Scientist: The binder covers a lysine-rich stretch of strands and neighbouring loops on a VOC family protein from Pectobacterium. The target sequence is: MNSPATQGVHHIGLVVSALEESSYFFTSLLGWKEVKRKEDYPAIFVSDGTVMLTLWQVQTSEPVPFDRKNNVGLHHLAIKIDNKAVLFKLFEKLSAHNINIEFAPSLINDGPAMHMMCYEPSGIRIEFYWSGQ

The starting nanobody, numbered sequentially rather than by an antibody scheme, is: QVQLVETGGGSVQAGDSLTLSCAASERISSINLLGWYRQVPGKEREPVAALYLVTDSTNYADSVEGRFTISRDNAKNTMYLRMSSLKPEDTAVYYCAALKEVRDDGFEWYWGQGTQVTVSS

The two are predicted to dock like this:
Amino acid sequence: MNSPATQGVHHIGLVVSALEESSYFFTSLLGWKEVKRKEDYPAIFVSDGTVMLTLWQVQTSEPVPFDRKNNVGLHHLAIKIDNKAVLFKLFEKLSAHNINIEFAPSLINDGPAMHMMCYEPSGIRIEFYWSGQ
Amino acid sequence: QVQLVETGGGSVQAGDSLTLSCAASERISSINLLGWYRQVPGKEREPVAALYLVTDSTNYADSVEGRFTISRDNAKNTMYLRMSSLKPEDTAVYYCAALKEVRDDGFEWYWGQGTQVTVSS
């Protein structure tokens, strides 16, 4: 095979415990837009025009929390950032909205790439990554 | 299957305006997201502008905000990108794209073949 059989990620489905709050994080705080809403599940699908996330309300009143250390599954989700200024502006906005910041924008090794890490309202670990380009 | 055809590309001078058109083979009112993307050789394709039909809203890349306007004409099944105050940095192949639900919870991306825009200083 002279090239990969696949062409990247089509979408990522996430189970969330706080559907409207998680949707708000992506739409109001990150500037993404709602693509579809399912009233019966419920679920909300959001996109930034490049990737789509499908957010699905957990189906129990006693959900098992996100736990990257003990649960096989997602360790974190990394989302591209266009430039350094956007990364810092996003950090200020998320902090002002009491988003749980794991660490502020910092260099990856010797740089120039930078990243930050936070938890969206349902506790899923989100990375924002600027490649330095 | 949605077929998309871009037109309107060409060579212009910095400061000029140009309008790209994207004709769709299906009603655009049935599409979840319509967008313009661009690619410079050797770089990843990047978003330029998008229409989100569920919310009737738009997004623009920071680099084009205030200069580019995305719009649609549902009767003609056509999306447009009006580009003004063009810069040499806007030189790229421009693609239109559609994200459409093709079955319950199944989505597909459809891409045009691209149209070249070249902006000379």

Colleague: Every structure and outcome here is a computed prediction, untested by experiment.

Scientist: In the first step, the binder's Asn32 in CDR1 rests against the target's Val35 and hydrogen-bonds to its backbone. Does Asn32 to Tyr weaken the hold?

Colleague: Yes, the predicted hold is reduced, with no reliable pose. A bulky ring probably cannot reproduce that close backbone bond.

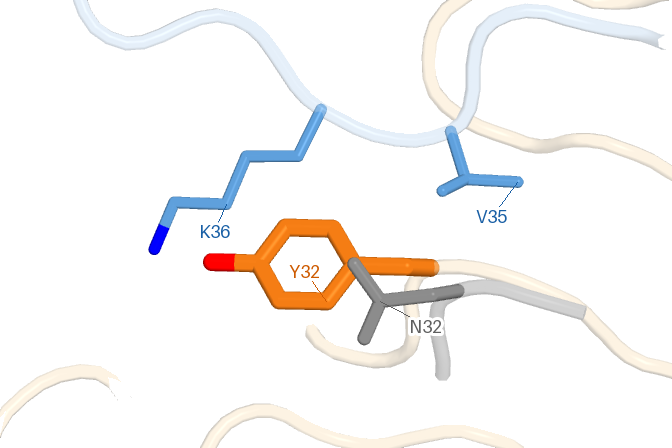
Asn32 to Tyr beside target Val35 and Lys36, with the old side chain gray, the new one orange and target residues blue. Here and below, any dashes link polar atoms that lie close in one sampled model; the text goes by what most predictions agree on, which may be fewer bonds.

Scientist: Asp104 in CDR3 forms salt bridges with the target's Lys36 and Lys38. How does Asp104 to Glu stack up?

Colleague: Ahead in predicted binding, so it becomes the working design. Glu104 bridges only Lys38, and the binder's Tyr52 loses contact with target Ser47. Those losses don't explain the gain.

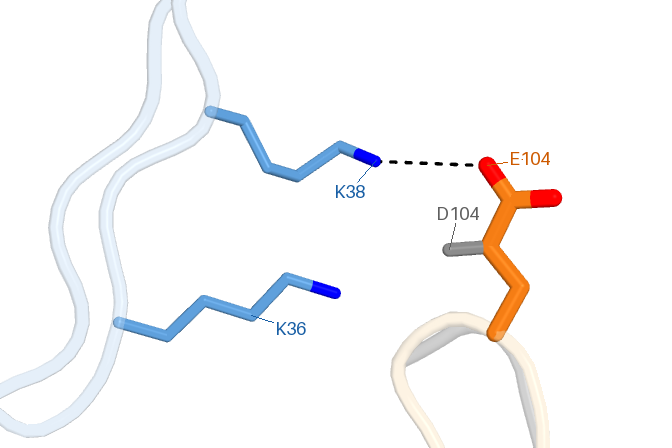
Asp104 to Glu with target Lys36 and Lys38.

Scientist: Asn59 in CDR2 bonds to the target's Gly31 backbone and touches Lys33. Asp105 in CDR3 bridges target Lys36 and Lys38 and lies against Phe45. Would binding be better or worse after Asn59 to Pro with Asp105 to Glu?

Colleague: Far worse, the prediction says, with no settled placement. Proline lacks the hydrogen-bonding side chain, and glutamate may overreach, but either could be responsible.

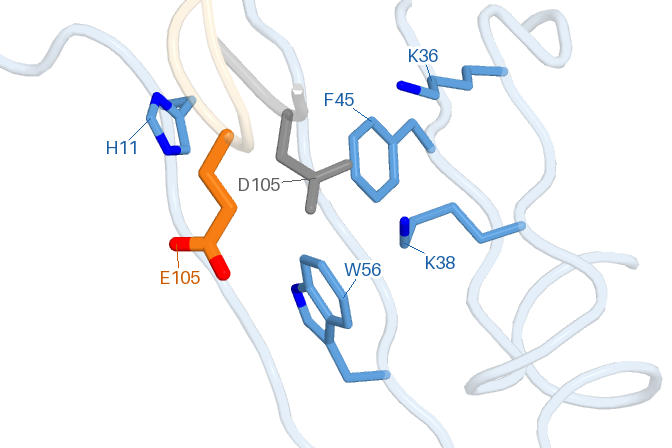
Asp105 to Glu near target Lys36, Lys38 and Phe45.

Scientist: Tyr52 in CDR2 sits against the target's Lys33 and Val35. Does Tyr52 to Phe loosen the grip?

Colleague: No, the computed grip is about the same, and tyrosine stays. Phenylalanine keeps both contacts and adds target Ser47, suggesting the ring matters more than the hydroxyl here.

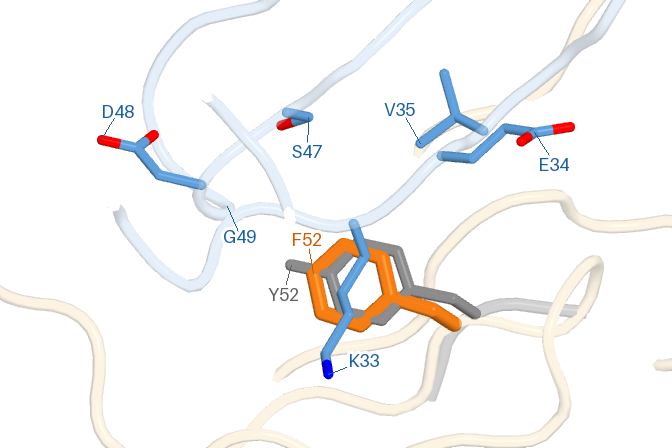
Tyr52 to Phe near target Lys33, Val35 and Ser47.

Scientist: Asp105 still pairs with the target's Lys36 and Lys38. How does Asp105 to Ile alone compare with the working design?

Colleague: Far behind in modelled binding, and its docking is uncertain. Isoleucine cannot form salt bridges, so it likely leaves those lysines poorly compensated.

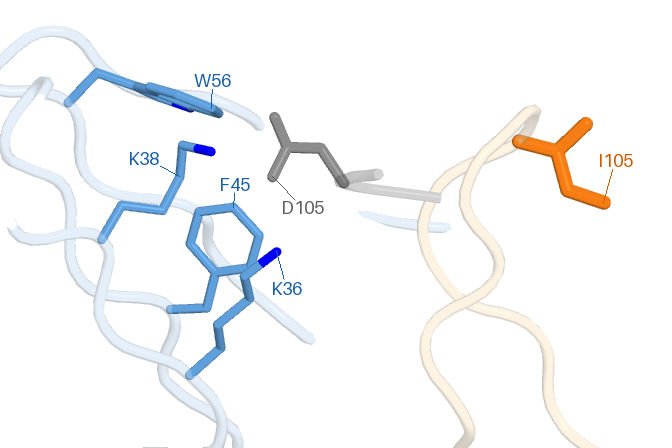
Asp105 to Ile laid onto the earlier pose, near target Lys36, Lys38 and Phe45.

Scientist: Leu33 in CDR1 grazes the target's Val35, Ser47 and Gly49, while Thr58 in CDR2 brushes its Lys33. Is binding better or worse with Leu33 to Arg and Thr58 to Asn?

Colleague: Much worse is expected, and no convincing pose emerges. Arginine may be too long and too positive for this surface, though neither replacement is isolated.

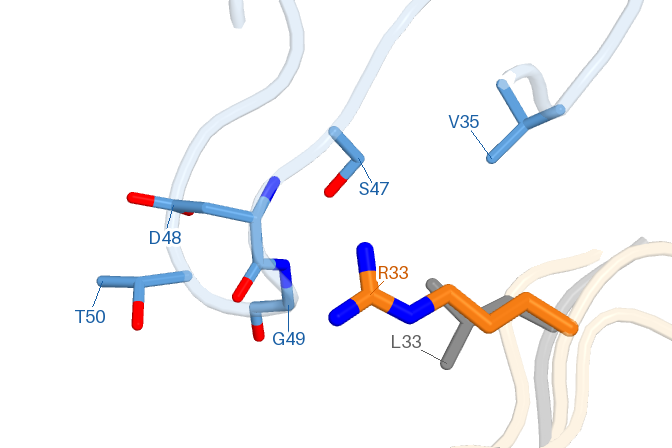
Leu33 to Arg laid onto the earlier pose, near target Val35, Ser47 and Gly49.

Scientist: Near the lysine-bridging Asp105, the binder's Phe107 nestles against target Lys36, Phe45 and Met52, its backbone bonding to His10. Do Asp105 to Ser and Phe107 to Ile reduce the hold?

Colleague: Yes, the predicted hold falls sharply, without a dependable pose. A charge and an aromatic ring go together, and either loss could matter.

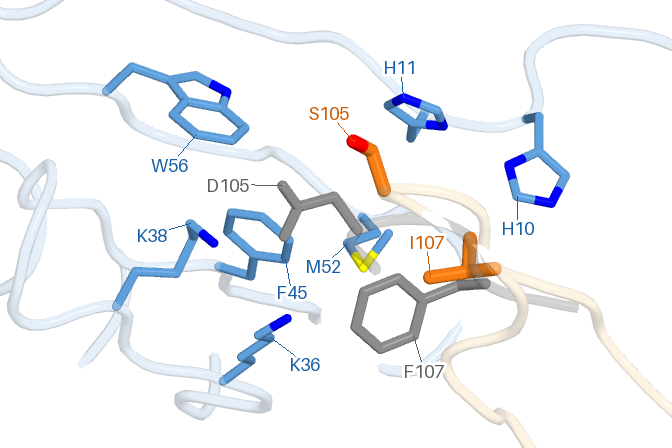
Asp105 to Ser and Phe107 to Ile laid onto the earlier pose, near target Lys36, Lys38, Phe45 and Met52.

Scientist: Leu99 in CDR3 only skims the target's Met52. Where does Leu99 to Tyr stand?

Colleague: Behind the working design in computed binding, with its placement unclear. Even a light contact may leave too little room for a ring.

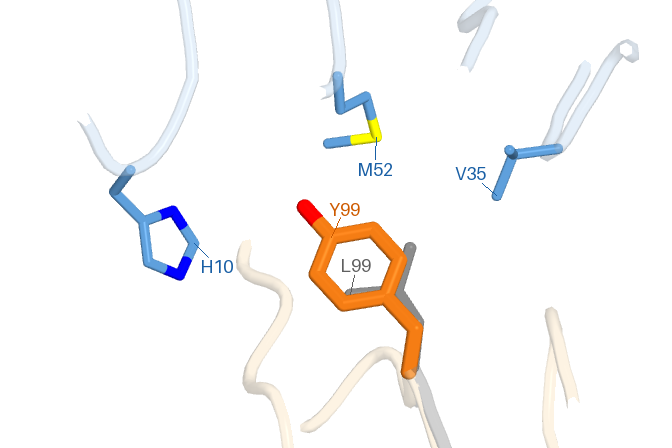
Leu99 to Tyr near target His10, Val35 and Met52.

Scientist: Thr55 in CDR2 just reaches the target's Glu34. Would it bind better or worse after Thr55 to Val?

Colleague: Far better, as modelled, and valine is carried forward. It settles against Glu34, while the binder's Tyr52 regains target Ser47 and its Ser57 hydrogen-bonds to target Lys33. A methyl in place of the hydroxyl probably suits glutamate's carbon stem and helps seat the loop.

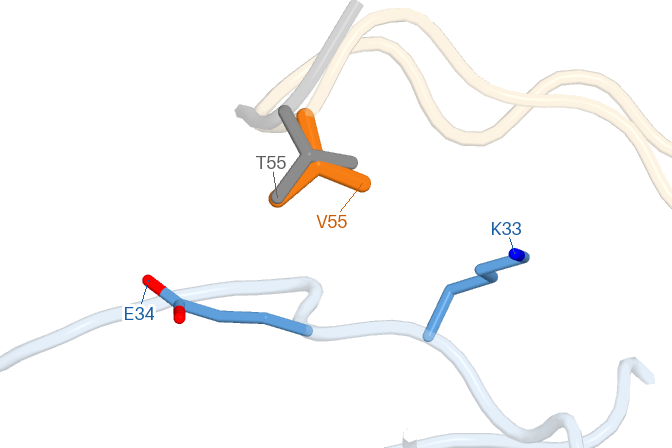
Thr55 to Val beside target Lys33 and Glu34.

Scientist: With Val55 against the target's Glu34 and Leu99 skimming its Met52, do Val55 to Leu and Leu99 to Ala weaken the grip?

Colleague: Yes, the expected grip is much weaker, and the pose is unresolved. Leucine might crowd the loop, or alanine might leave a cavity. This step cannot distinguish them.

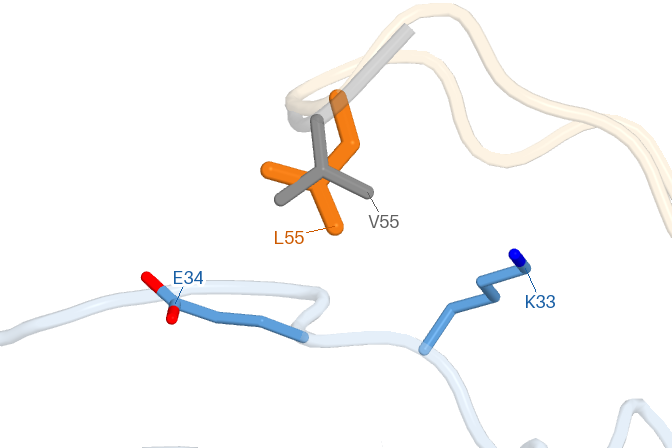
Val55 to Leu beside target Lys33 and Glu34.

Scientist: Tyr52 now touches the target's Lys33, Val35 and Ser47 and bonds to the Asp48 and Gly49 backbone. Asn59 still meets target Gly31 and Lys33. How does Tyr52 to Trp with Asn59 to His stack up?

Colleague: Far behind on predicted binding, with no trustworthy arrangement. Both side chains grow, so either may disturb the backbone bonds.

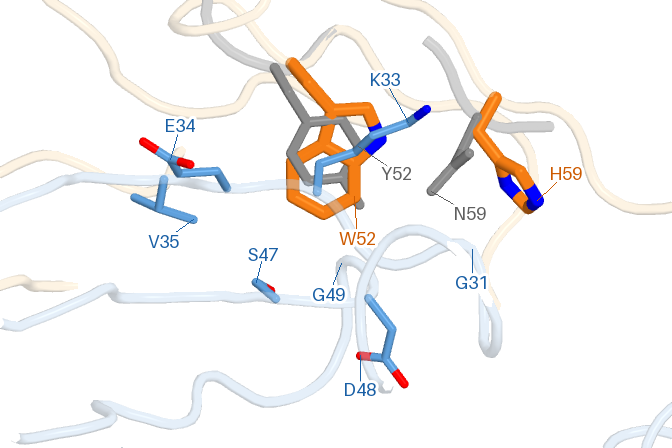
Tyr52 to Trp and Asn59 to His near target Gly31, Lys33, Asp48 and Gly49.

Scientist: Leu33 still grazes the target's Val35, Ser47 and Gly49, and Ser57 touches and hydrogen-bonds to its Lys33. Better or worse after Leu33 to Ile and Ser57 to Asp?

Colleague: Binding is predicted to be better, and both join the working design. Asp57 forms a salt bridge with target Lys33. Ile33 and Asn32 now press on target Val35, while Tyr52 leaves it. Charge pairing and closer packing could each contribute.

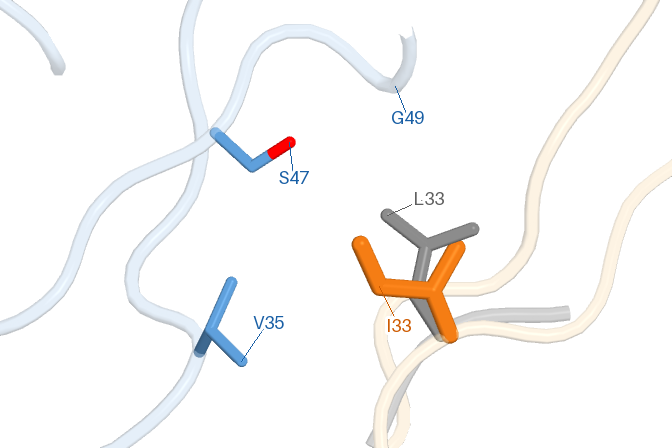
Leu33 to Ile near target Val35, Ser47 and Gly49.

Scientist: Tyr52 retains target Lys33, Ser47 and the two backbone bonds. Does Tyr52 to His reduce the hold?

Colleague: Yes, the computed hold drops greatly. Histidine keeps only Lys33. The binder's Asn32 loses its bond to target Val35, and Ile33 slips off that residue. New contacts, Val55 with target Lys33 and Trp109 with target Gly49, don't compensate. Since phenylalanine was tolerated, a larger, less polar six-membered ring seems to fit best.

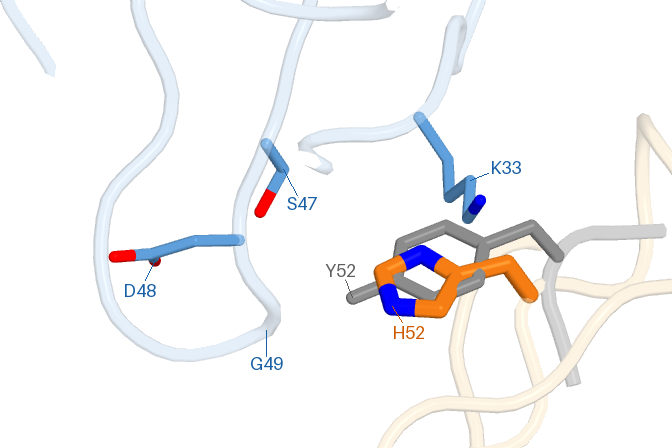
Tyr52 to His near target Lys33, Ser47, Asp48 and Gly49.

Scientist: Ile28 in CDR1 has no lasting target contact, and Thr58 brushes target Lys33. How does Ile28 to Leu with Thr58 to Ile compare?

Colleague: Roughly level in modelled binding, so neither is kept. Both remain peripheral, which probably explains it, although the binder's Trp109 picks up target Gly49.

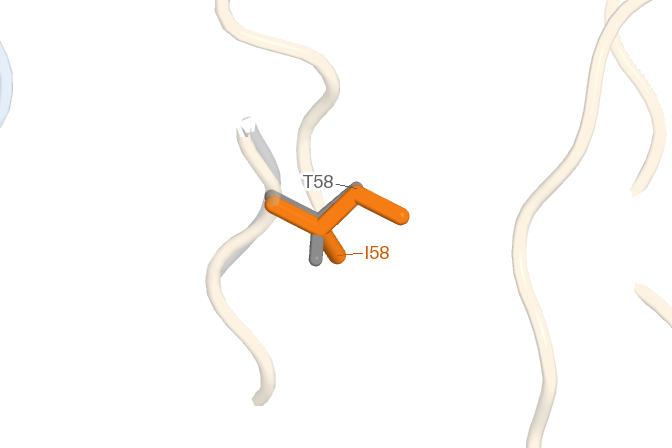
Thr58 to Ile, with no target residue close enough to draw.

Scientist: Asn32 bonds to the target's Val35 backbone, and Asp57 bridges its Lys33. Would binding be better or worse after Asn32 to Glu and Asp57 to Asn?

Colleague: Far worse by prediction, with no clear docking. Glutamate lacks asparagine's hydrogen-bond donor, and position 57 loses its charge. Either might be the cause.

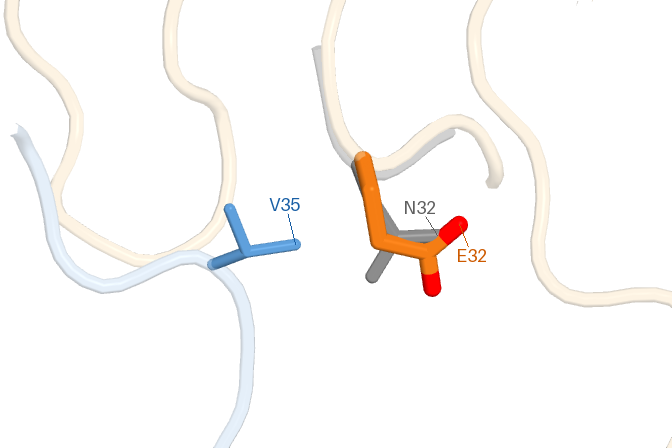
Asn32 to Glu beside target Val35.

Scientist: Val55 lies against the target's Glu34. Does Val55 to Thr loosen the hold?

Colleague: Yes, the predicted hold is far weaker. Threonine hardly reaches Glu34, and the binder's Asp57 loses its bridge to target Lys33. This reversal supports the idea that valine positions the loop.

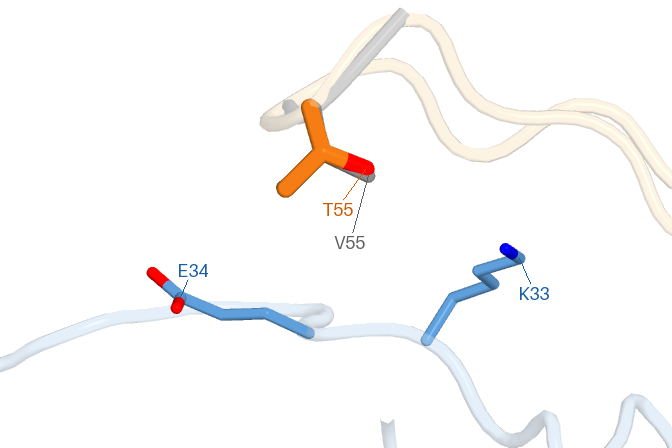
Val55 to Thr beside target Lys33 and Glu34.

Scientist: Which design comes out best overall?

Colleague: The one carrying Leu33 to Ile, Thr55 to Val, Ser57 to Asp and Asp104 to Glu. Its predicted binding is far better than the start's, with moderate confidence in the interface. Its sequence is: QVQLVETGGGSVQAGDSLTLSCAASERISSINILGWYRQVPGKEREPVAALYLVVDDTNYADSVEGRFTISRDNAKNTMYLRMSSLKPEDTAVYYCAALKEVREDGFEWYWGQGTQVTVSS

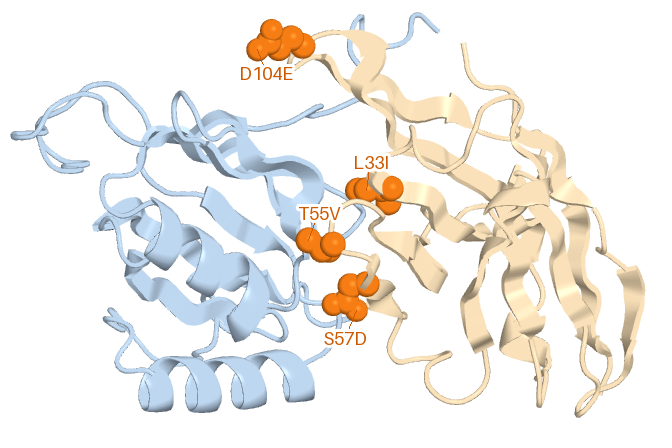
The final complex, target pale blue and binder pale orange, with side chains that differ from the start as orange spheres.

Scientist: So what does this target want from a binder?

Colleague: The predictions favor acids facing its lysines: Asp105 between Lys36 and Lys38, Glu104 at Lys38, and probably Asp57 at Lys33. The binder's Glu101 and Glu44 also pair with target Lys36 and Lys80, though neither is varied.

They favor compact nonpolar packing, most clearly Val55 against target Glu34, with Ile33 and Val54 on target Val35. Binder position 52 suits tyrosine or phenylalanine. The best design also keeps Phe107 against target Phe45 and Met52, and Asn32, Tyr37 and Asn59 bonding to the target's backbone.

On the binder, they argue against tyrosine at 32 or 99, histidine at 52, threonine at 55, and trading Asp105's charge for a hydrophobic side chain.